Biochemist: An arginine on one of the target's helices stands out at this site, offering both a positive charge and a long stem to pack against. The target is a phospholipid/glycerol acyltransferase domain-containing protein from Acidobacteriota, and the binder is a nanobody.

Target sequence: MTKSVSYRYVVVASQYVSWLFGQLLRARYSISAHCPAGLFERDSEHCLILAPTHQTYLDTLLLMVALGYRLFRALVPVRTLATQDFRSPLLQWFKPLIKIIYWLEGVIELPPEEYDERSLPEKLRGLLVALNEGNVVAIFPEGEVWKKREPPIGEFAPGVIYLHRRSGAPIVPIAVWMSERKWPRRRYVVQFGQPVQIPESLDQDAGAAWLREHVLALHEKAKQEAKR

Starting nanobody: QVQLQESGGGLVQAGGSLRLSCAASGSISNIDAVTWYRQAPGKQREWVATMFDDGFKLYASSVEGRFTLSRDNAKNTVYLQMNSLKPEDTAVYYCNLLQDEKNYWGQGTQVTVSS

The predicted pose of the binder on its target:
């Protein structure tokens, strides 16, 4: 199949479509976002690593919707990872469609962890390329949807620190608070932090823990915003 | 305090090959990464490829499979082998060296690919 438009433009177009249809989620979710001053004033050519907490399988779309148009336009295209874990019978049935959507959305798929013997650099190669090509990337440092109440967020894997160190891109920590109550609409509160640089003296594990402390503070802010 | 000299550019027919060199001199310590960029007239500078200190290599999607990085540690030189060149590869190619959180730039070498 001949492509007349670069893959970057395909991903941008697909993400705009997803952002528009994602607004339908506001019928089920009460979505709010709190951004630090100046985050909207970023020039579009600066690459960033978005590091959100992971509360639901819909987080990628809910976070996109939470950005609002101005931030979304400044950040698109955003490249992410997804693990191919189709253990749900419904997901297995729709696997071919999901793979097409992932390709259109610029998602980089990883095999299930038990079958992936590749080194961390090789697993993250696609995101590193995306960062070097001037794209924003998102990675969930918890590595999985965190369903426990205590602690309120999971431990952070070192991958986000590896991306930061190898790309030089700052990390934007993002905390999500999601209500247990689903009715009439589920609360979904997003708290963005200022971009950070991980101290060079910290190794990958210490850097991940350092980042987690920053995100935990943002989680408390999101929780307090949800009570208002 | 670090000086970079690019070489190996020139005029080549489409489908041809060139090898660019980036030789580093001066206060060389532990080089963290060597990166190639290119800039065509009227366009923004574009990332091409990066080699890290452990030998891990990254290539831009537009050059993957056609360009290959290598190095000669004895000469403090990184090479960019460019095969199957296309007119779209025409640009000034710049070498960037990252050492001790500082970026050092070369002056660039012209690559012209004729159809």
């Amino acid at each position: 199949m001949t492509k007349s438009v670069s893959y970057r433009y395909v991903v941008v177009a697909s993400q705009y479509v997803s952002w528009l249809f994602g607004q339908l989620l506001r019928a089920r979710y009460s979505i709010s976002a709190h951004c630090p001053a100046g985050l909207f004033e970023r020039d579009s050519e600066h690459c960033l690593i978005l590091a959100p907490t992971h509360q639901t399988y819909l987080d990628t779309l809910l976070l996109m919707v939470a950005l609002g148009y101005r931030l979304f336009r400044a950040l698109v295209p955003v490249r992410t990872l997804a693990t191919q874990d189709f253990r749900s019978p419904l997901l297995q049935w729709f696997k071919p469609l999901i793979k097409i959507i992932y390709w259109l959305e610029g998602v980089i798929e990883l095999p299930p962890e038990e079958y992936d013997e590749r080194s961390l650099p090789e697993k993250l190669r696609g995101l590193l390329v995306a960062l070097n090509e001037g794209n924003v990337v998102a990675i969930f440092p918890e590595g999985e949807v965190w369903k426990k109440r205590e602690p309120p967020i999971g431990e952070f894997a070192p991958g986000v620190i590896y991306l930061h160190r190898r790309s030089g891109a700052p990390i934007v920590p993002i905390a999500v608070w999601m209500s247990e109550r689903k009715w009439p609409r589920r609360r979904y509160v997003v708290q963005f932090g200022q971009p950070v640089q991980i101290p060079e003296s910290l190794d990958q594990d210490a850097g991940a823990a350092w980042l987690r402390e920053h995100v935990l503070a943002l989680h408390e802010k999101a929780k307090q915003e949800a009570k208002r | 305090q670090v000086q970079l000299q690019e070489s190996g550019g020139g005029l080549v027919q489409a489908g041809g090959s060139l090898r660019l060199s980036c030789a580093a001199s001066g206060s060389i310590s532990n080089i963290d990464a060597v990166t190639w960029y290119r800039q065509a007239p009227g366009k923004q500078r574009e990332w091409v490829a990066t080699m890290f200190d452990d030998g891990f290599k990254l290539y831009a999607s537009s050059v993957e499979g056609r360009f290959t990085l290598s190095r000669d540690n004895a000469k403090n030189t990184v090479y960019l082998q460019m095969n199957s060149l296309k007119p779209e590869d025409t640009a000034v190619y710049y070498c960037n060296l990252l050492q001790d959180e500082k970026n050092y730039w070369g002056q660039g070498t012209q690559v012209t690919v004729s159809s």

How do they meet?

Structural biologist: Every structure and binding outcome here is computed, not measured. Numbering runs sequentially along each chain, without an antibody scheme. Your arginine is R166. In the binder's CDR2, F52 rests against it and D54 forms a salt bridge with it. Further along, binder F56 lies against target P121 and R125, binder K57 makes a backbone hydrogen bond to R125, and binder L58 meets target L128.

In the framework, W47 covers target V129, N132 and E133, and S61 hydrogen-bonds to E133. In CDR3, E101 touches the target's E200.

Biochemist: That is our parent sequence until a step improves on it. True or false: the binder replacement F52→L loosens binding.

Structural biologist: True, predicted binding is far weaker, and no reliable bound arrangement emerges. Leucine is still hydrophobic, but it probably cannot replace the flat ring lying against target R166.

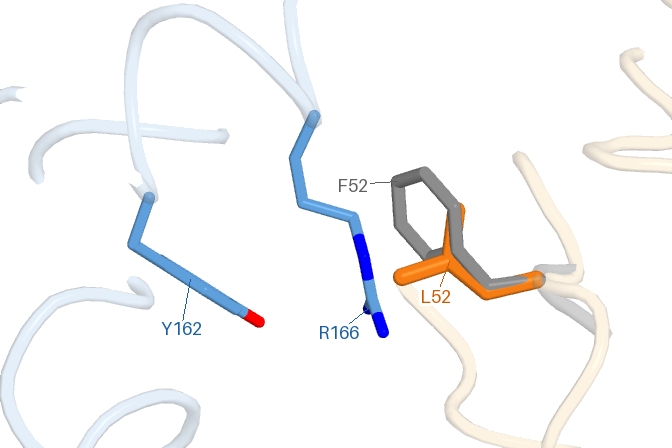
F52→L overlaid on the parent's pose, with the old side chain gray, the new one orange, and target Y162 and R166 blue. Each close-up shows one of several predicted models, with close polar atoms joined by dashes; some don't hold up in repeat predictions, and the text doesn't count them.

Biochemist: Is the Y59→F variant predicted to bind more strongly?

Structural biologist: No, it appears comparable, so the parent sequence stays. Either ring at this CDR2 position only grazes target V129, which suggests the hydroxyl contributes little.

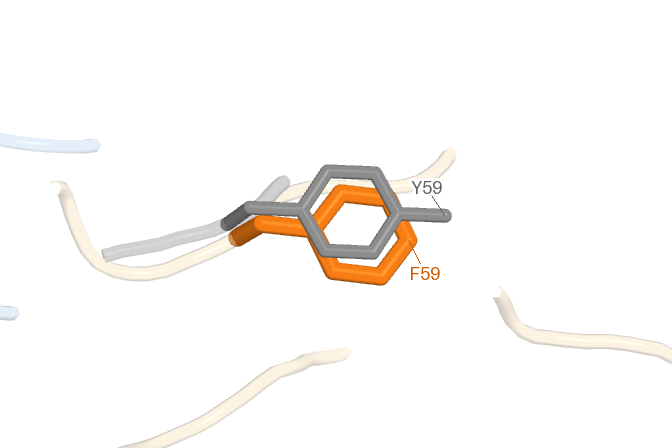
Y59→F, with no target residue near enough to be drawn.

Biochemist: Before I put F56→Y on the order sheet, does it hurt binding?

Structural biologist: Yes, predicted binding suffers. Tyrosine still meets target P121, hydrogen-bonds to its backbone and to R125, and reaches R166. Elsewhere, binder E64 gains a salt bridge with R125, while binder E101 stops packing against target E200. These contacts don't readily explain the decline, though burying a hydroxyl can cost more than its hydrogen bonds repay.

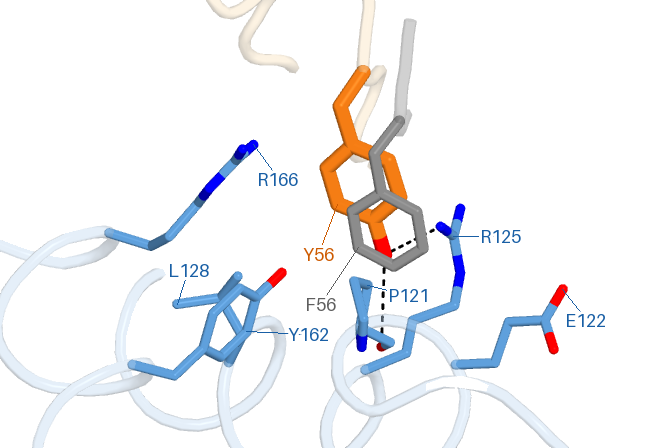
F56→Y among target P121, R125, R166 and their neighbours.

Biochemist: Is the variant with D53→Y and D54→N a stronger binder?

Structural biologist: No, it's predicted to be much weaker, with no convincing placement on the target. Binder D53 only brushes target R166, while D54 pairs with its charge. Removing both acids beside an arginine is a plausible cause, but their effects can't be separated.

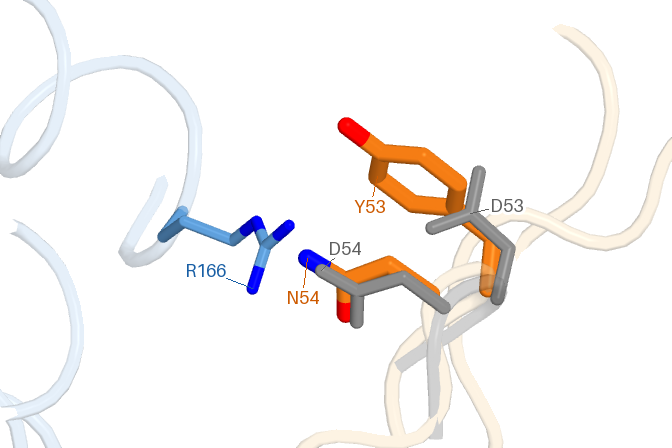
D53→Y and D54→N overlaid on the parent's pose beside target R166.

Biochemist: True or false: L58→K binds less tightly than the parent sequence.

Structural biologist: True, by a wide predicted margin. Leucine sits against target L128, whereas the lysine variant finds no dependable fit. A charge is probably unwelcome on that hydrophobic patch.

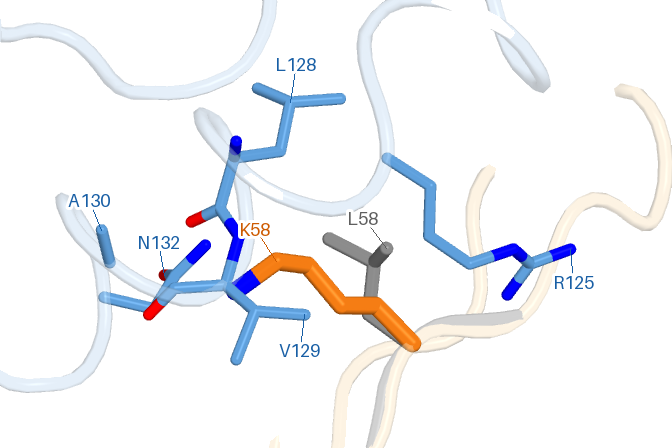
L58→K overlaid on the parent's pose near target R125, L128 and V129.

Biochemist: Are F56→Y and K57→Q together predicted to strengthen binding?

Structural biologist: No, the computed binding is far weaker, and the contacts with target P121 and R125 become uncertain. The tyrosine alone does less harm, so glutamine seems to add to the damage, although the backbone bond at binder position 57 doesn't explain why.

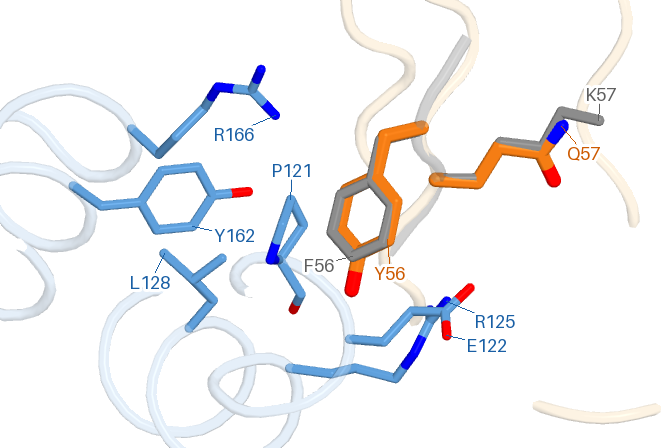
F56→Y and K57→Q overlaid on the parent's pose near target P121, E122 and R125.

Biochemist: Before I order F56→G, tell me: does it hurt?

Structural biologist: Yes, predicted binding suffers badly, with no trustworthy model of the complex. Glycine has no side chain to lay against target P121 and R125, and it may also make the loop floppier.

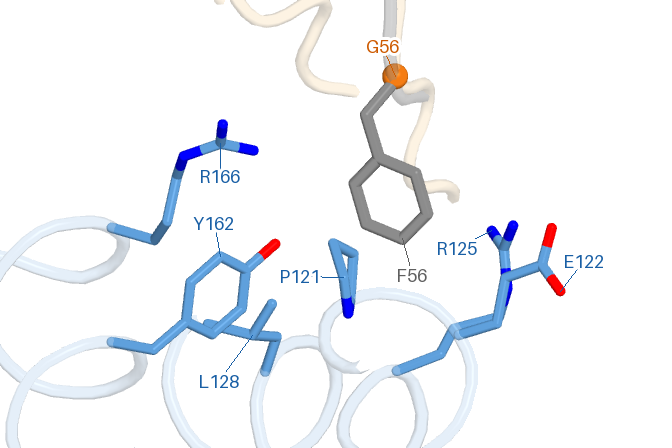
F56→G overlaid on the parent's pose near target P121, R125 and L128.

Biochemist: Is the L58→I variant a stronger binder?

Structural biologist: Yes, it's predicted to be stronger, and the replacement joins the parent sequence. Isoleucine keeps the contact with target L128 and also reaches V129. Binder F52 now touches L128 too, and binder D53 gains a salt bridge with target R166. Branching nearer the backbone may seat the whole loop more snugly.

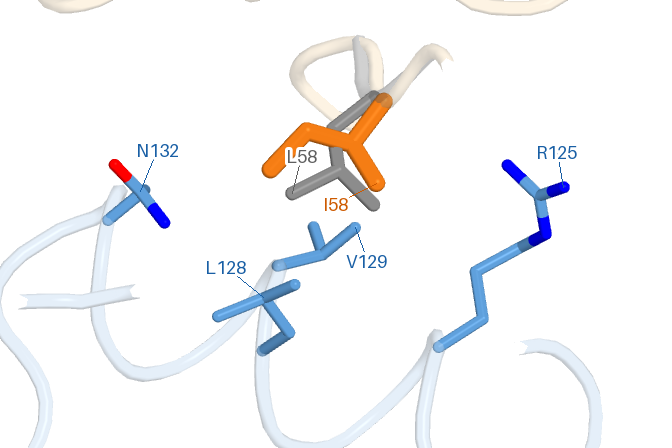
L58→I beside target R125, L128, V129 and N132.

Biochemist: True or false: F56→Q with I58→W binds less tightly than this new parent.

Structural biologist: True, modelled binding falls steeply, and no clear arrangement remains. Glutamine puts a polar group where phenylalanine meets target P121 and R125, while tryptophan may be too bulky against target L128 and V129. Either could be responsible.

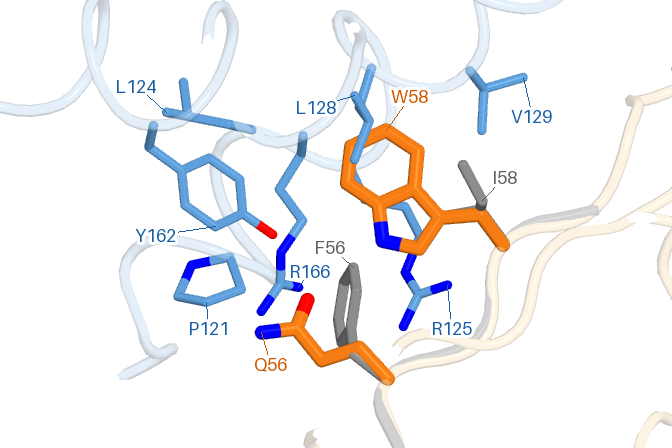
F56→Q and I58→W overlaid on the parent's pose near target P121, R125, L128 and V129.

Biochemist: Is F56→N with K57→Y predicted to bind more strongly?

Structural biologist: No, much more weakly in the prediction, and its placement is unsure. Asparagine probably cannot cover target P121 and R125 as the ring does, though the large tyrosine next door may also disturb the backbone bond to R125.

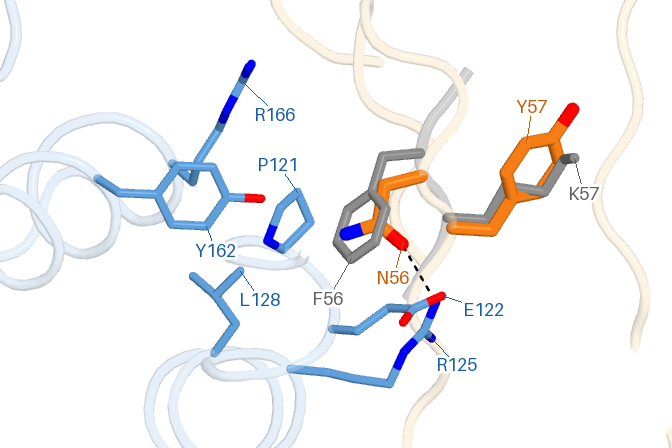
F56→N and K57→Y near target P121, E122 and R125.

Biochemist: Before D54→Q and Y59→I go on the order sheet together, do they hurt?

Structural biologist: Yes, expected binding drops sharply, leaving no credible fit. Glutamine lacks the charge for the salt bridge to target R166. Binder Y59 hardly meets target V129, but its ring might support the nanobody itself, so neither replacement can take sole blame.

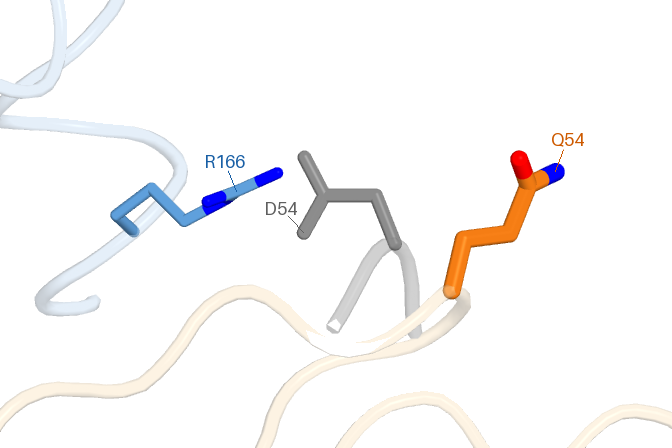
D54→Q overlaid on the parent's pose beside target R166.

Biochemist: Does D53→E with K57→T make a stronger binder?

Structural biologist: Yes, stronger as modelled, and both enter the parent sequence. Binder E53 keeps the salt bridge to target R166, and T57 keeps the backbone bond to target R125, so the contacts alone don't explain the gain. Glutamate may reach more comfortably, or losing lysine may ease repulsion near the arginines. This step doesn't distinguish the two.

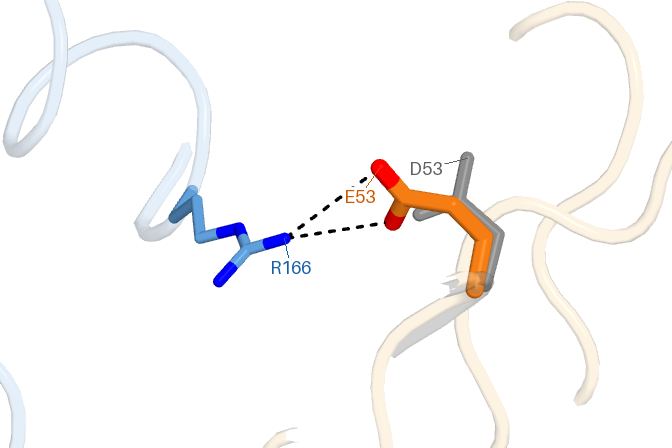
D53→E beside target R166.

Biochemist: True or false: I58→S loosens binding.

Structural biologist: True, predicted binding is much looser, with no well-defined complex. Serine is small and polar, so it likely leaves target L128 and V129 without the hydrophobic partner that isoleucine provides.

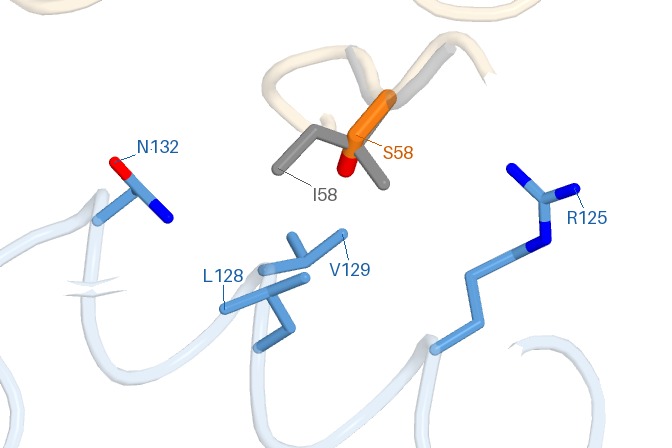
I58→S overlaid on the parent's pose near target L128, V129 and N132.

Biochemist: Are D54→E and F56→D together predicted to tighten binding?

Structural biologist: No, the computed binding is far weaker and the docking doubtful. Glutamate retains the charge that pairs with target R166, but lengthens its reach. Aspartate replaces the ring against target P121 and R125. Losing that ring fits the earlier pattern, though neither replacement is isolated here.

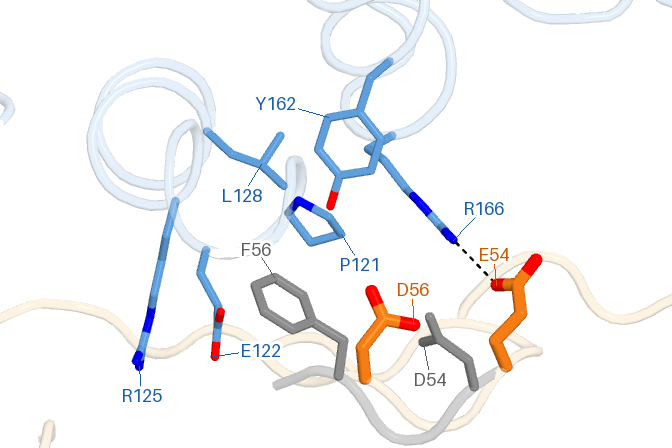
D54→E and F56→D near target P121, R125 and R166.

Biochemist: Before I order E101→G, does it hurt binding?

Structural biologist: Yes, predicted binding suffers. Binder E101 sits near the like charge of target E200, so removing it might look helpful, yet glycine makes no lasting contact. The contacts don't account for the loss; perhaps glycine leaves CDR3 too flexible.

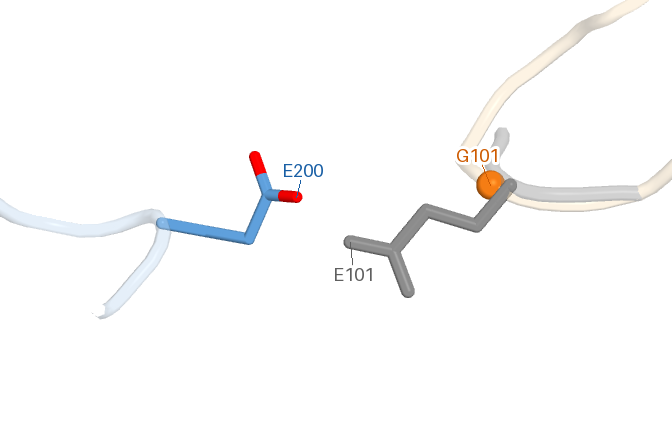
E101→G beside target E200.

Biochemist: Is the F52→H variant a stronger binder?

Structural biologist: No, it's predicted to be far weaker and can't be placed reliably. Phenylalanine lies against target L128 and R166, and histidine is smaller and more polar. Since leucine also fares badly, the position seems to need a side chain that is both aromatic and hydrophobic.

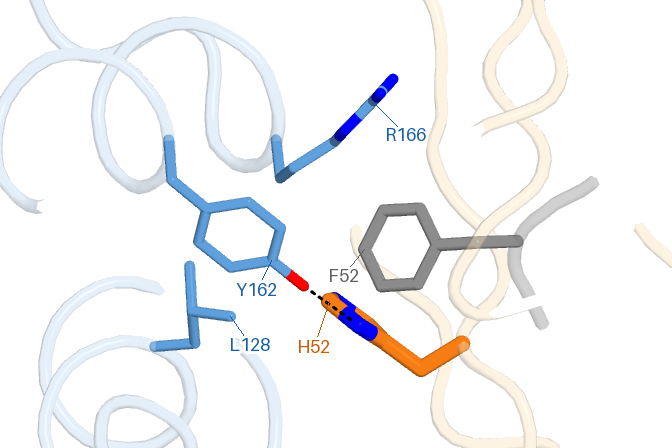
F52→H beside target L128, Y162 and R166.

Biochemist: Which design comes out best overall?

Structural biologist: The one carrying D53→E, K57→T and L58→I. It is predicted to bind far better than the starting nanobody, with a confidently modelled interface.

Final nanobody: QVQLQESGGGLVQAGGSLRLSCAASGSISNIDAVTWYRQAPGKQREWVATMFEDGFTIYASSVEGRFTLSRDNAKNTVYLQMNSLKPEDTAVYYCNLLQDEKNYWGQGTQVTVSS

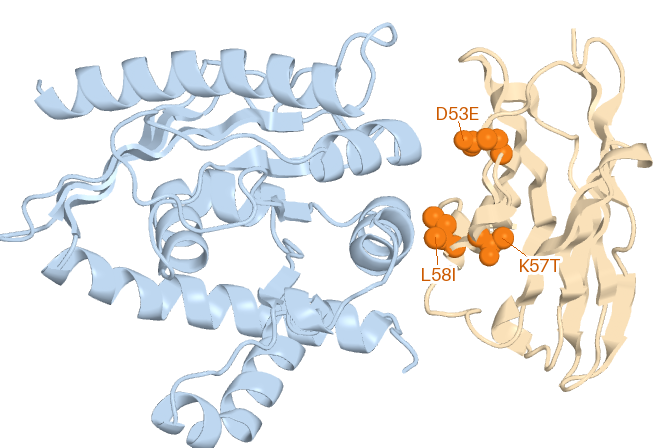
The whole final complex, with the target pale blue, the binder pale orange, and binder E53, T57 and I58 as orange spheres.

Biochemist: So what does this target want from a binder?

Structural biologist: The predictions favor a CDR2 that combines hydrophobic packing with acids beside target R166. That means phenylalanine at binder position 52 against target L128 and R166, another at 56 against target P121 and R125, and isoleucine at 58 over target L128 and V129. Binder E53 and D54 both pair with R166, while T57, favored together with E53, holds the backbone bond to R125. Framework W47 and S61 complete the interface around target E133, though no step varies them.

The predictions disfavor replacing either phenylalanine, even conservatively, putting a charged or small polar residue at binder position 58, and placing glycine at 101. They also disfavor every pair of replacements that alters binder D54.